A Nanobody on the Sheet of a LytTR-Type Domain: A Study in Single Substitutions

The target is an HTH LytTR-type domain-containing protein from Flavobacteriaceae; LytTR domains are best known as DNA-binding modules of bacterial transcription regulators. The binder is a nanobody (VHH), a single antibody domain that reaches its target mainly through three loops, CDR1, CDR2 and CDR3. Residues are numbered sequentially along each chain as shown.

Target sequence: MRSKYGLIEVPISTKEQPKKMKSITIVGNNKSESLTIFESDFIFARAQQNYVDVYFNTETGMQQETFRSTLSNIMKQLPKAWQVHRSYLVNLDYLQTVEGNARKRFIRISLTDETIPISQVYYKALTKRLSNSSQELQN

Starting nanobody: QVQLQESGGGLVQPGGSLRLSCAASGDISNLNFMGWYRQSPGKQRELVATILIRRSTYHVYSVKGRFTISRENAKNAWYLQMNSLKPEDTGVYYCHAKKRFSPPSWGQGTQVTVSS

All structures here are modelled, and each reported effect rests on a predicted interface score, not on a laboratory measurement. Whether any of these nanobodies really binds is unknown.

The site lies mostly on target strands, with some loop residues at its edges. In the starting model, binder CDR3 supplies K98, which forms a salt bridge with target E65, and R100, which forms one with target E33, hydrogen-bonds to the backbone of T66 and packs against Y51 and T66. Beside them, F101 lies against target E33, S34, E65, T66 and F67, while its backbone hydrogen-bonds to E65. From CDR1, N32 hydrogen-bonds to target Q64 and T66, and F33 packs against Q63 and Q64. In CDR2, L52 touches target Y55 and Q64, R54 pairs with D53, R55 sits near the like-charged R46, and Y58 meets Y55 and E114. Framework residues Y37 and L47 add contacts with target T60, M62 and Q63.

Each variant below is compared with the template, meaning the best design so far. The starting nanobody is the first template.

1. The first variant carries F101L, in CDR3. It scores far below the template, which is therefore kept. In the template, the F101 ring covers target E33, S34, E65, T66 and F67; with leucine, the model no longer places the nanobody with confidence, so no replacement contacts can be read. Leucine is also hydrophobic but has no aromatic ring, and that loss is a likely reason.

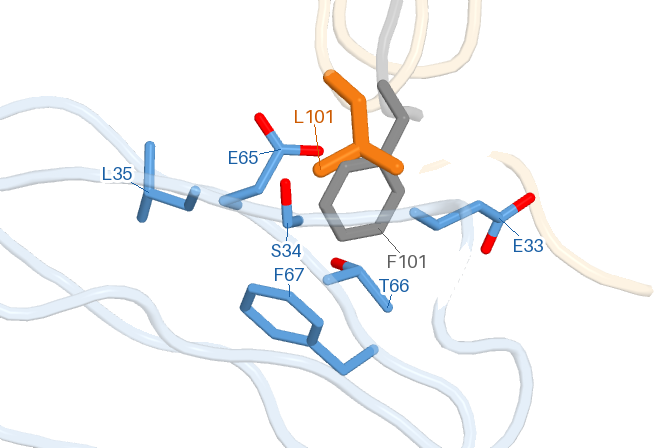
Substitution F101L near target residues E33, S34, E65, T66 and F67, with the old side chain gray, the new one orange and the target's residues blue. Dashes in these pictures mark polar contacts in a single prediction; a bond that most other predictions lack is treated as absent in the text.

2. F101I puts a branched aliphatic side chain at the same CDR3 position. The predicted effect is strongly negative, and the template stands. The phenylalanine's broad contact with target E33, S34, E65, T66 and F67 has no dependable successor, because the position of the whole complex becomes uncertain. Isoleucine keeps the greasy character but not the ring, which probably matters here.

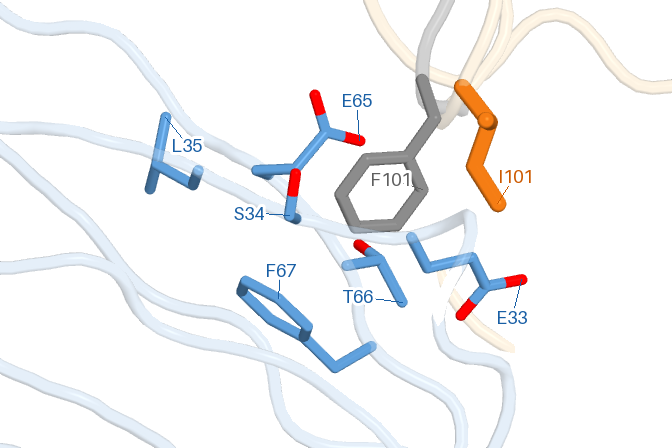
Substitution F101I, laid onto the earlier design's pose, near target residues E33, S34, E65, T66 and F67.

3. F101R exchanges the ring for a long, positively charged side chain. This variant is predicted to weaken binding severely, so F101 remains in the template. Target E33 and E65 are both acidic and close by, and an arginine might be expected to suit them. Yet the model finds no trustworthy placement, which suggests that charge attraction does not make up for the missing aromatic surface.

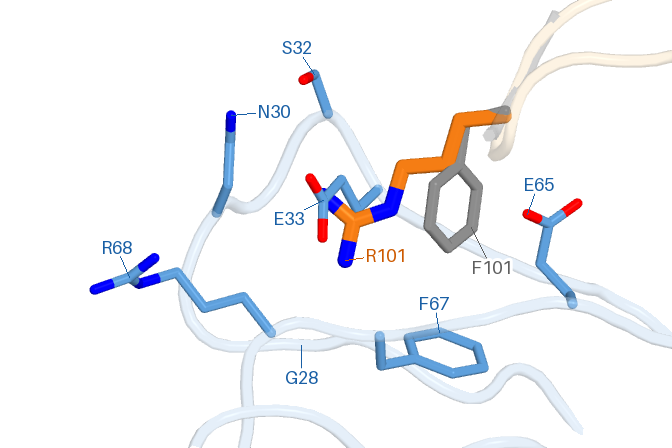
Substitution F101R, laid onto the earlier design's pose, near target residues E33, E65, F67 and R68.

4. In F101V, a shorter branched side chain replaces phenylalanine. Again the score falls far below that of the template, which carries forward unchanged. The original residue spans target E33, S34, E65, T66 and F67, whereas the valine model gives no reliable interface to compare. Valine is hydrophobic but much smaller and not aromatic, so it probably cannot cover the same surface.

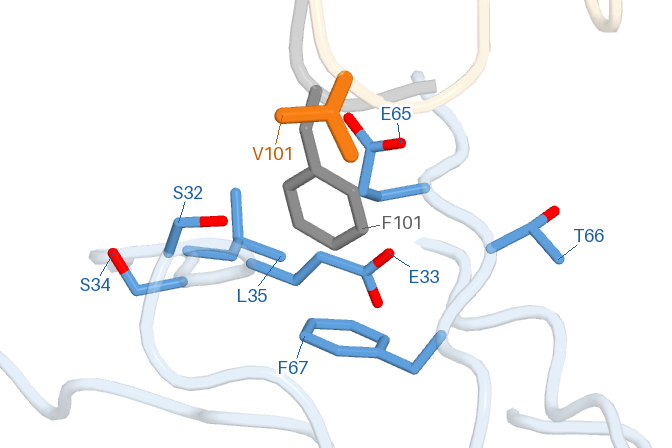
Substitution F101V, laid onto the earlier design's pose, near target residues E33, S34, E65, T66 and F67.

5. F101T brings a small side chain with a hydroxyl group to this position. Binding is predicted to be much weaker, and the template does not change. Its phenylalanine touches both polar and aromatic target residues, from E33 and S34 to F67, but the threonine complex cannot be placed with any certainty. A small polar group is likely a poor substitute for a large ring.

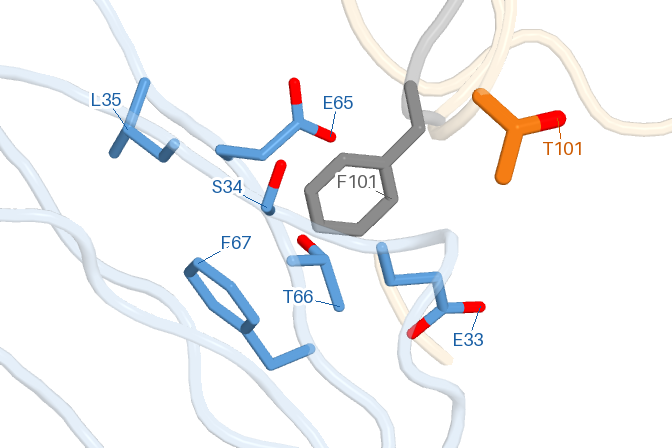
Substitution F101T, laid onto the earlier design's pose, near target residues E33, S34, E65, T66 and F67.

6. F33Q, in CDR1, replaces an aromatic side chain with a polar amide. The variant scores above the template and becomes the new template. F33 had packed against target Q63 and Q64; Q33 makes only a light contact with Q64. Elsewhere, binder Y37 loses its hydrogen bond to target Q63, and L47 no longer packs on M62. The contacts thus shrink and do not explain the gain, although a polar side chain may be more at ease beside two glutamines.

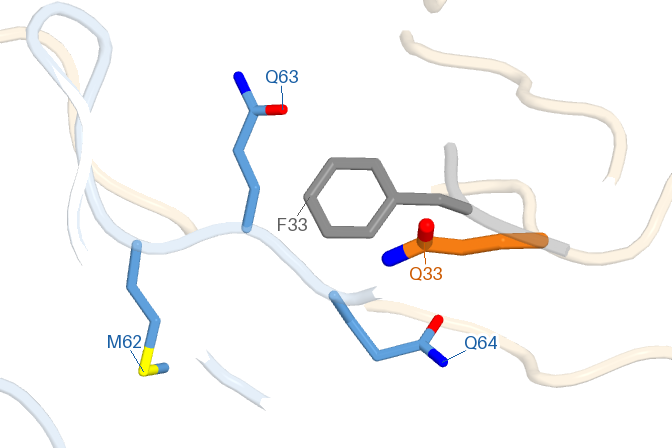
Substitution F33Q near target residues M62, Q63 and Q64.

7. Y58N, in CDR2, is built on the template that now carries Q33. The predicted effect is close to neutral, and the template keeps Y58. In this template's model, Y58 has no lasting contact with the target, and N58 has none either. With nothing lost or gained at the position, a flat result is unsurprising.

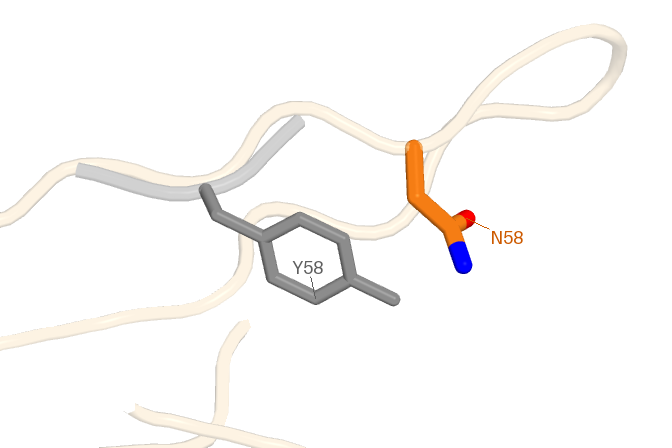
Substitution Y58N, with the old binder laid onto the new pose; no target residue lies close enough to be drawn.

8. F101A trims the CDR3 side chain to a single methyl group. The variant falls far below the template, which retains phenylalanine. Contact with target E33, S34, E65, T66 and F67 gives way to a complex the model cannot position confidently. The backbone hydrogen bond to E65 does not depend on the side chain's chemistry, yet it cannot be relied on here either; the ring probably helps hold the loop in place.

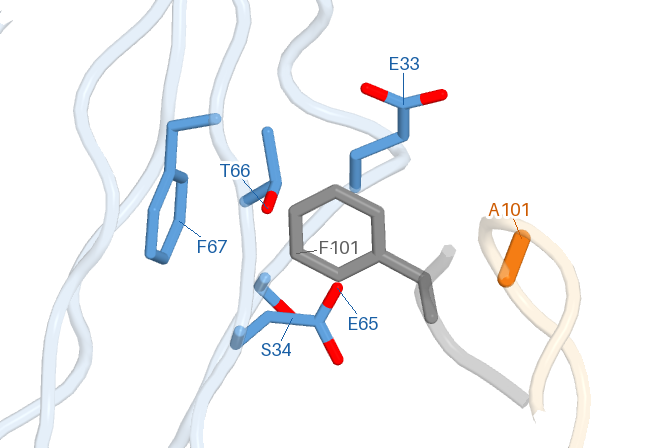
Substitution F101A, laid onto the earlier design's pose, near target residues E33, S34, E65, T66 and F67.

9. R100K, also in CDR3, exchanges one positively charged residue for another. Binding is predicted to weaken greatly, so the template keeps R100. That arginine forms a salt bridge with target E33, hydrogen-bonds to the backbone of T66 and packs on T66. K100 makes only faint contact with E33 and E65. Since the charge is preserved, the likely loss is arginine's larger head group, which can serve several partners at once.

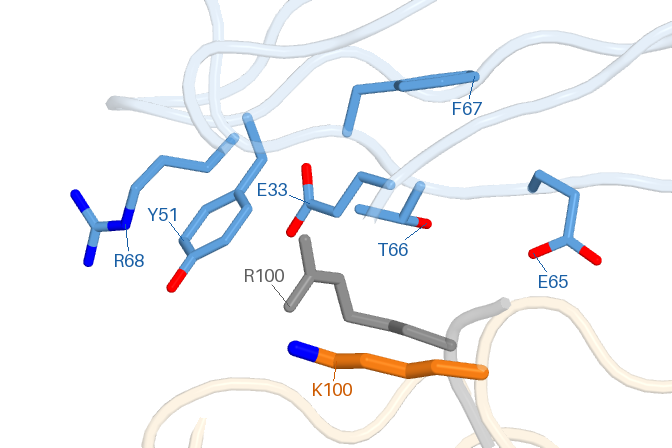
Substitution R100K near target residues E33, Y51, E65 and T66.

10. N32Y places a large aromatic residue in CDR1. It scores below the template, which stays as it was. N32 hydrogen-bonds to target T66; Y32 packs against T66 instead, and binder R100 loses its own packing on that threonine. The exchange of a hydrogen bond for bulk appears unfavorable, perhaps because the new ring competes for space around T66.

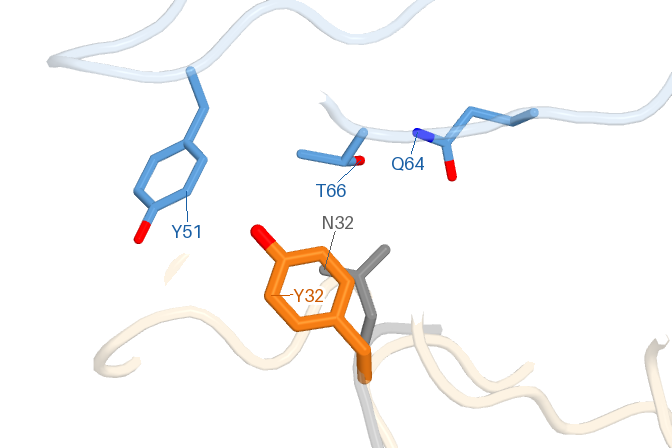
Substitution N32Y near target residues Y51, Q64 and T66.

11. L52S turns a hydrophobic CDR2 side chain into a small polar one. The variant scores about level with the template, and L52 is retained. L52 packs on target Q64, while S52 only grazes Y55 and Q64. The nanobody also shifts: R54 gains packing on target Q48, but R55 loses its salt bridge with D53. These mixed changes may roughly cancel.

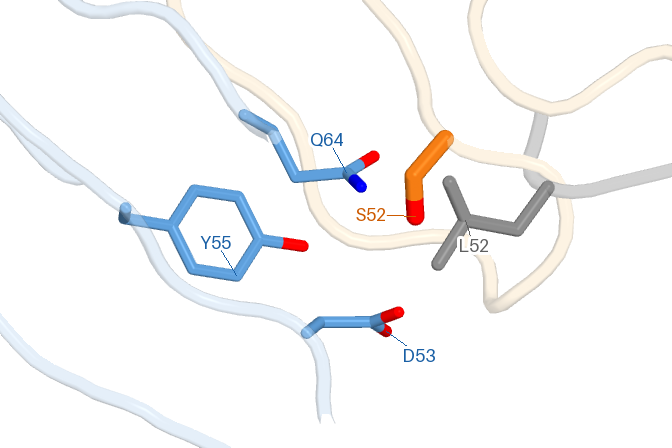
Substitution L52S near target residues D53, Y55 and Q64.

12. N32S shortens the CDR1 side chain while keeping it polar. The predicted effect is negative, and N32 stays in the template. The hydrogen bond from N32 to target T66 disappears, and S32 finds no stable contact of its own. Binder R54 gains a hydrogen bond to target Q48, but this evidently does not compensate. Serine is probably too short to replace the asparagine.

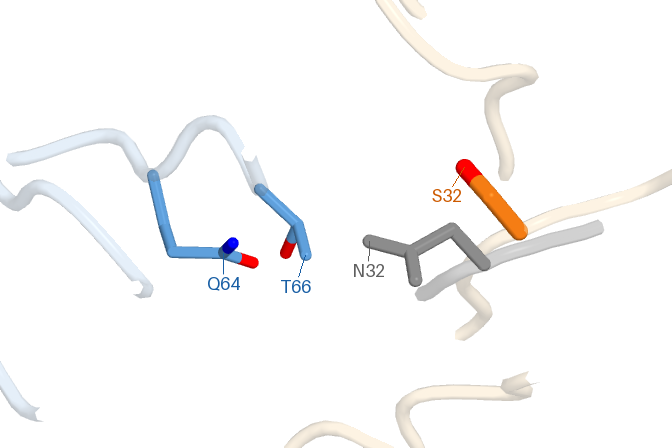
Substitution N32S near target residues Q64 and T66.

13. R55G removes a charged CDR2 side chain altogether. This variant is predicted to strengthen binding, and it becomes the template. R55 had packed on target Q48, Q49 and Y51 and formed a salt bridge with D53; G55 touches nothing steadily. The nanobody settles differently, however: R54 hydrogen-bonds to Q48, S56 hydrogen-bonds to R46, and Y58 packs on M62. These new contacts may repay the lost salt bridge.

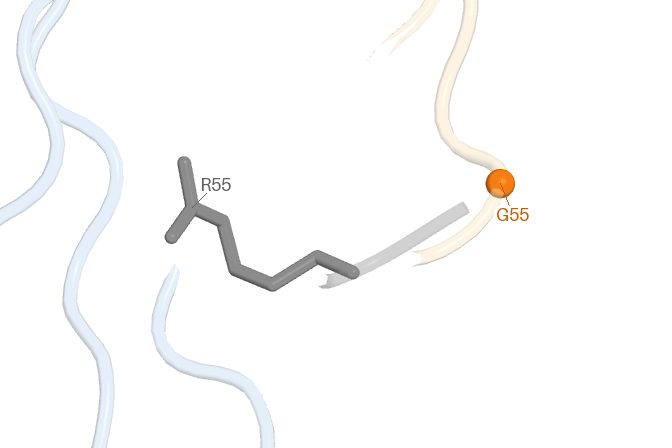
Substitution R55G, with the old binder laid onto the new pose; no target residue lies close enough to be drawn.

14. Y58N is now made on the template carrying Q33 and G55. It scores above that template and replaces it. Here Y58 packs on target M62 and T112 and hydrogen-bonds to the backbone of L111. N58 instead hydrogen-bonds to Y55, T112 and E114 and packs on Y55 and M62, while neighboring H59 gains a hydrogen bond to D113. A compact polar amide seems to suit these mostly polar surroundings, and the earlier neutral result shows that the effect depends on the pose.

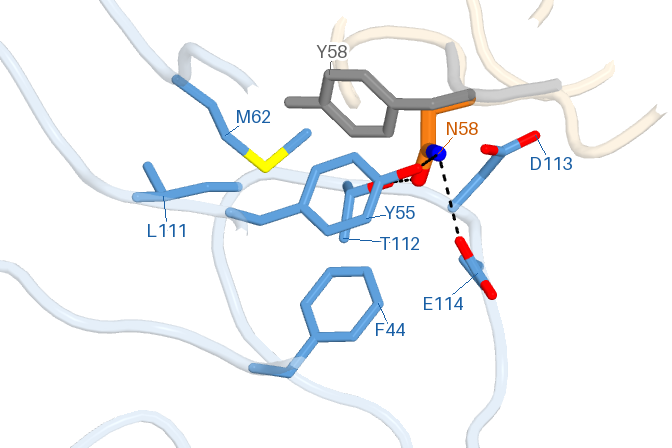
Substitution Y58N near target residues Y55, M62, L111, T112, D113 and E114.

15. S56F introduces an aromatic ring in CDR2. Its score is nearly the same as the template's, and S56 is kept. The hydrogen bond from S56 to target R46 is replaced by packing of F56 on R46 and Q48. Meanwhile R54 loses packing on Y51, and N58 loses packing on Y55. The added bulk seems to gain about as much as it costs.

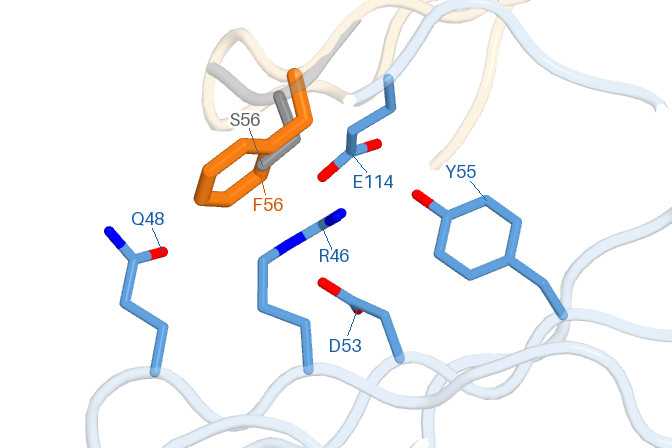
Substitution S56F near target residues R46, Q48, D53 and Y55.

16. N30G removes a polar side chain from CDR1. No real change is predicted, and the template keeps N30. Neither N30 nor G30 has a steady contact with the target, which fits the flat outcome. The one recorded difference lies elsewhere, where binder N58 loses its packing on target Y55.

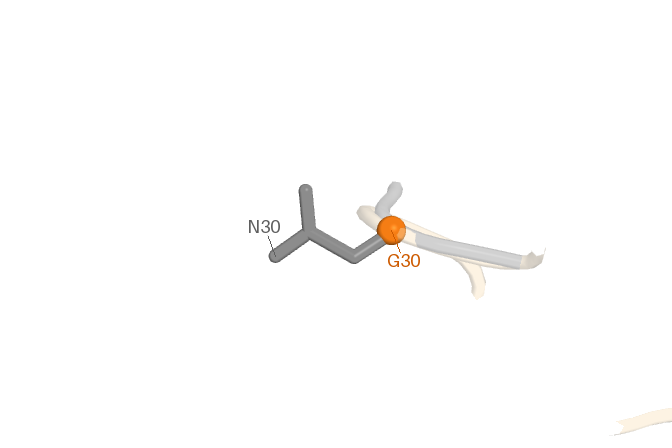
Substitution N30G, with the old binder laid onto the new pose; no target residue lies close enough to be drawn.

17. T57N, in CDR2, exchanges a hydroxyl-bearing side chain for an amide. The variant is predicted to bind far more weakly, and the template remains. T57 itself only skims target E114, and N57 has no steady contact, so the direct change is small. The nanobody shifts, though: L52 loses packing on Q64, S56 its hydrogen bond to R46, and N58 its hydrogen bond to Y55. New contacts from Y37, R45 and H59 do not offset this, and why one substitution moves the nanobody is not clear from the contacts.

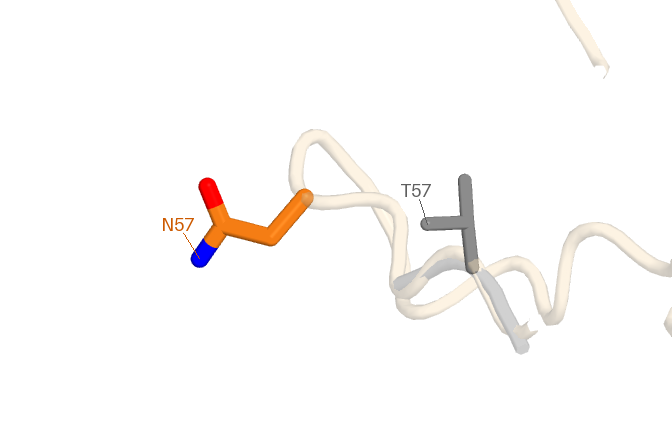
Substitution T57N, with the old binder laid onto the new pose; no target residue lies close enough to be drawn.

The best design overall is the template from variant 14, which carries F33Q + R55G + Y58N. It scores far above the starting nanobody, and its interface is predicted with confidence.

Final nanobody: QVQLQESGGGLVQPGGSLRLSCAASGDISNLNQMGWYRQSPGKQRELVATILIRGSTNHVYSVKGRFTISRENAKNAWYLQMNSLKPEDTGVYYCHAKKRFSPPSWGQGTQVTVSS

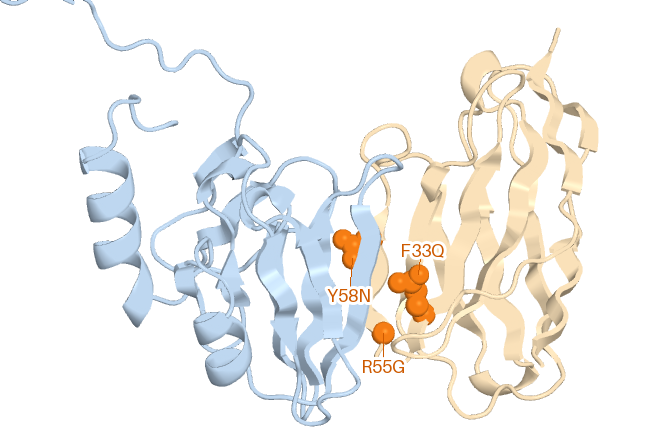
The whole final complex, with the target pale blue, the binder pale orange and the side chains that differ from the start shown as orange spheres.

What this target wants from a binder, as far as the predictions show, is first a firm CDR3 anchor. They favor an aromatic residue at 101, lying over target E33, S34, E65, T66 and F67: aliphatic, small polar and positively charged replacements all fail badly. They also favor arginine at 100, since lysine keeps the charge but loses the salt bridge to E33 and the hydrogen bond to the T66 backbone. K98, paired with target E65, looks useful but was never varied.

In CDR1, asparagine at 32 is favored for its hydrogen bond to T66; both a larger aromatic and a shorter polar residue score worse. Glutamine is preferred to phenylalanine at 33, and in the final model it hydrogen-bonds to Q64, though the reason for its gain remains uncertain.

In CDR2, the predictions favor glycine at 55, asparagine at 58 once that glycine is present, and threonine at 57. R54, which pairs with target D53, was not tested. Positions 30, 52 and 56 tolerate the single change tried at each, so they look like less critical places.

The main things to avoid are losing the ring at 101, treating lysine as equal to arginine at 100, and disturbing 57 without checking the whole pose. The broader lesson is that contact counting can mislead: R55G gives up a salt bridge and still scores better, and Y58N matters in one pose but not in another.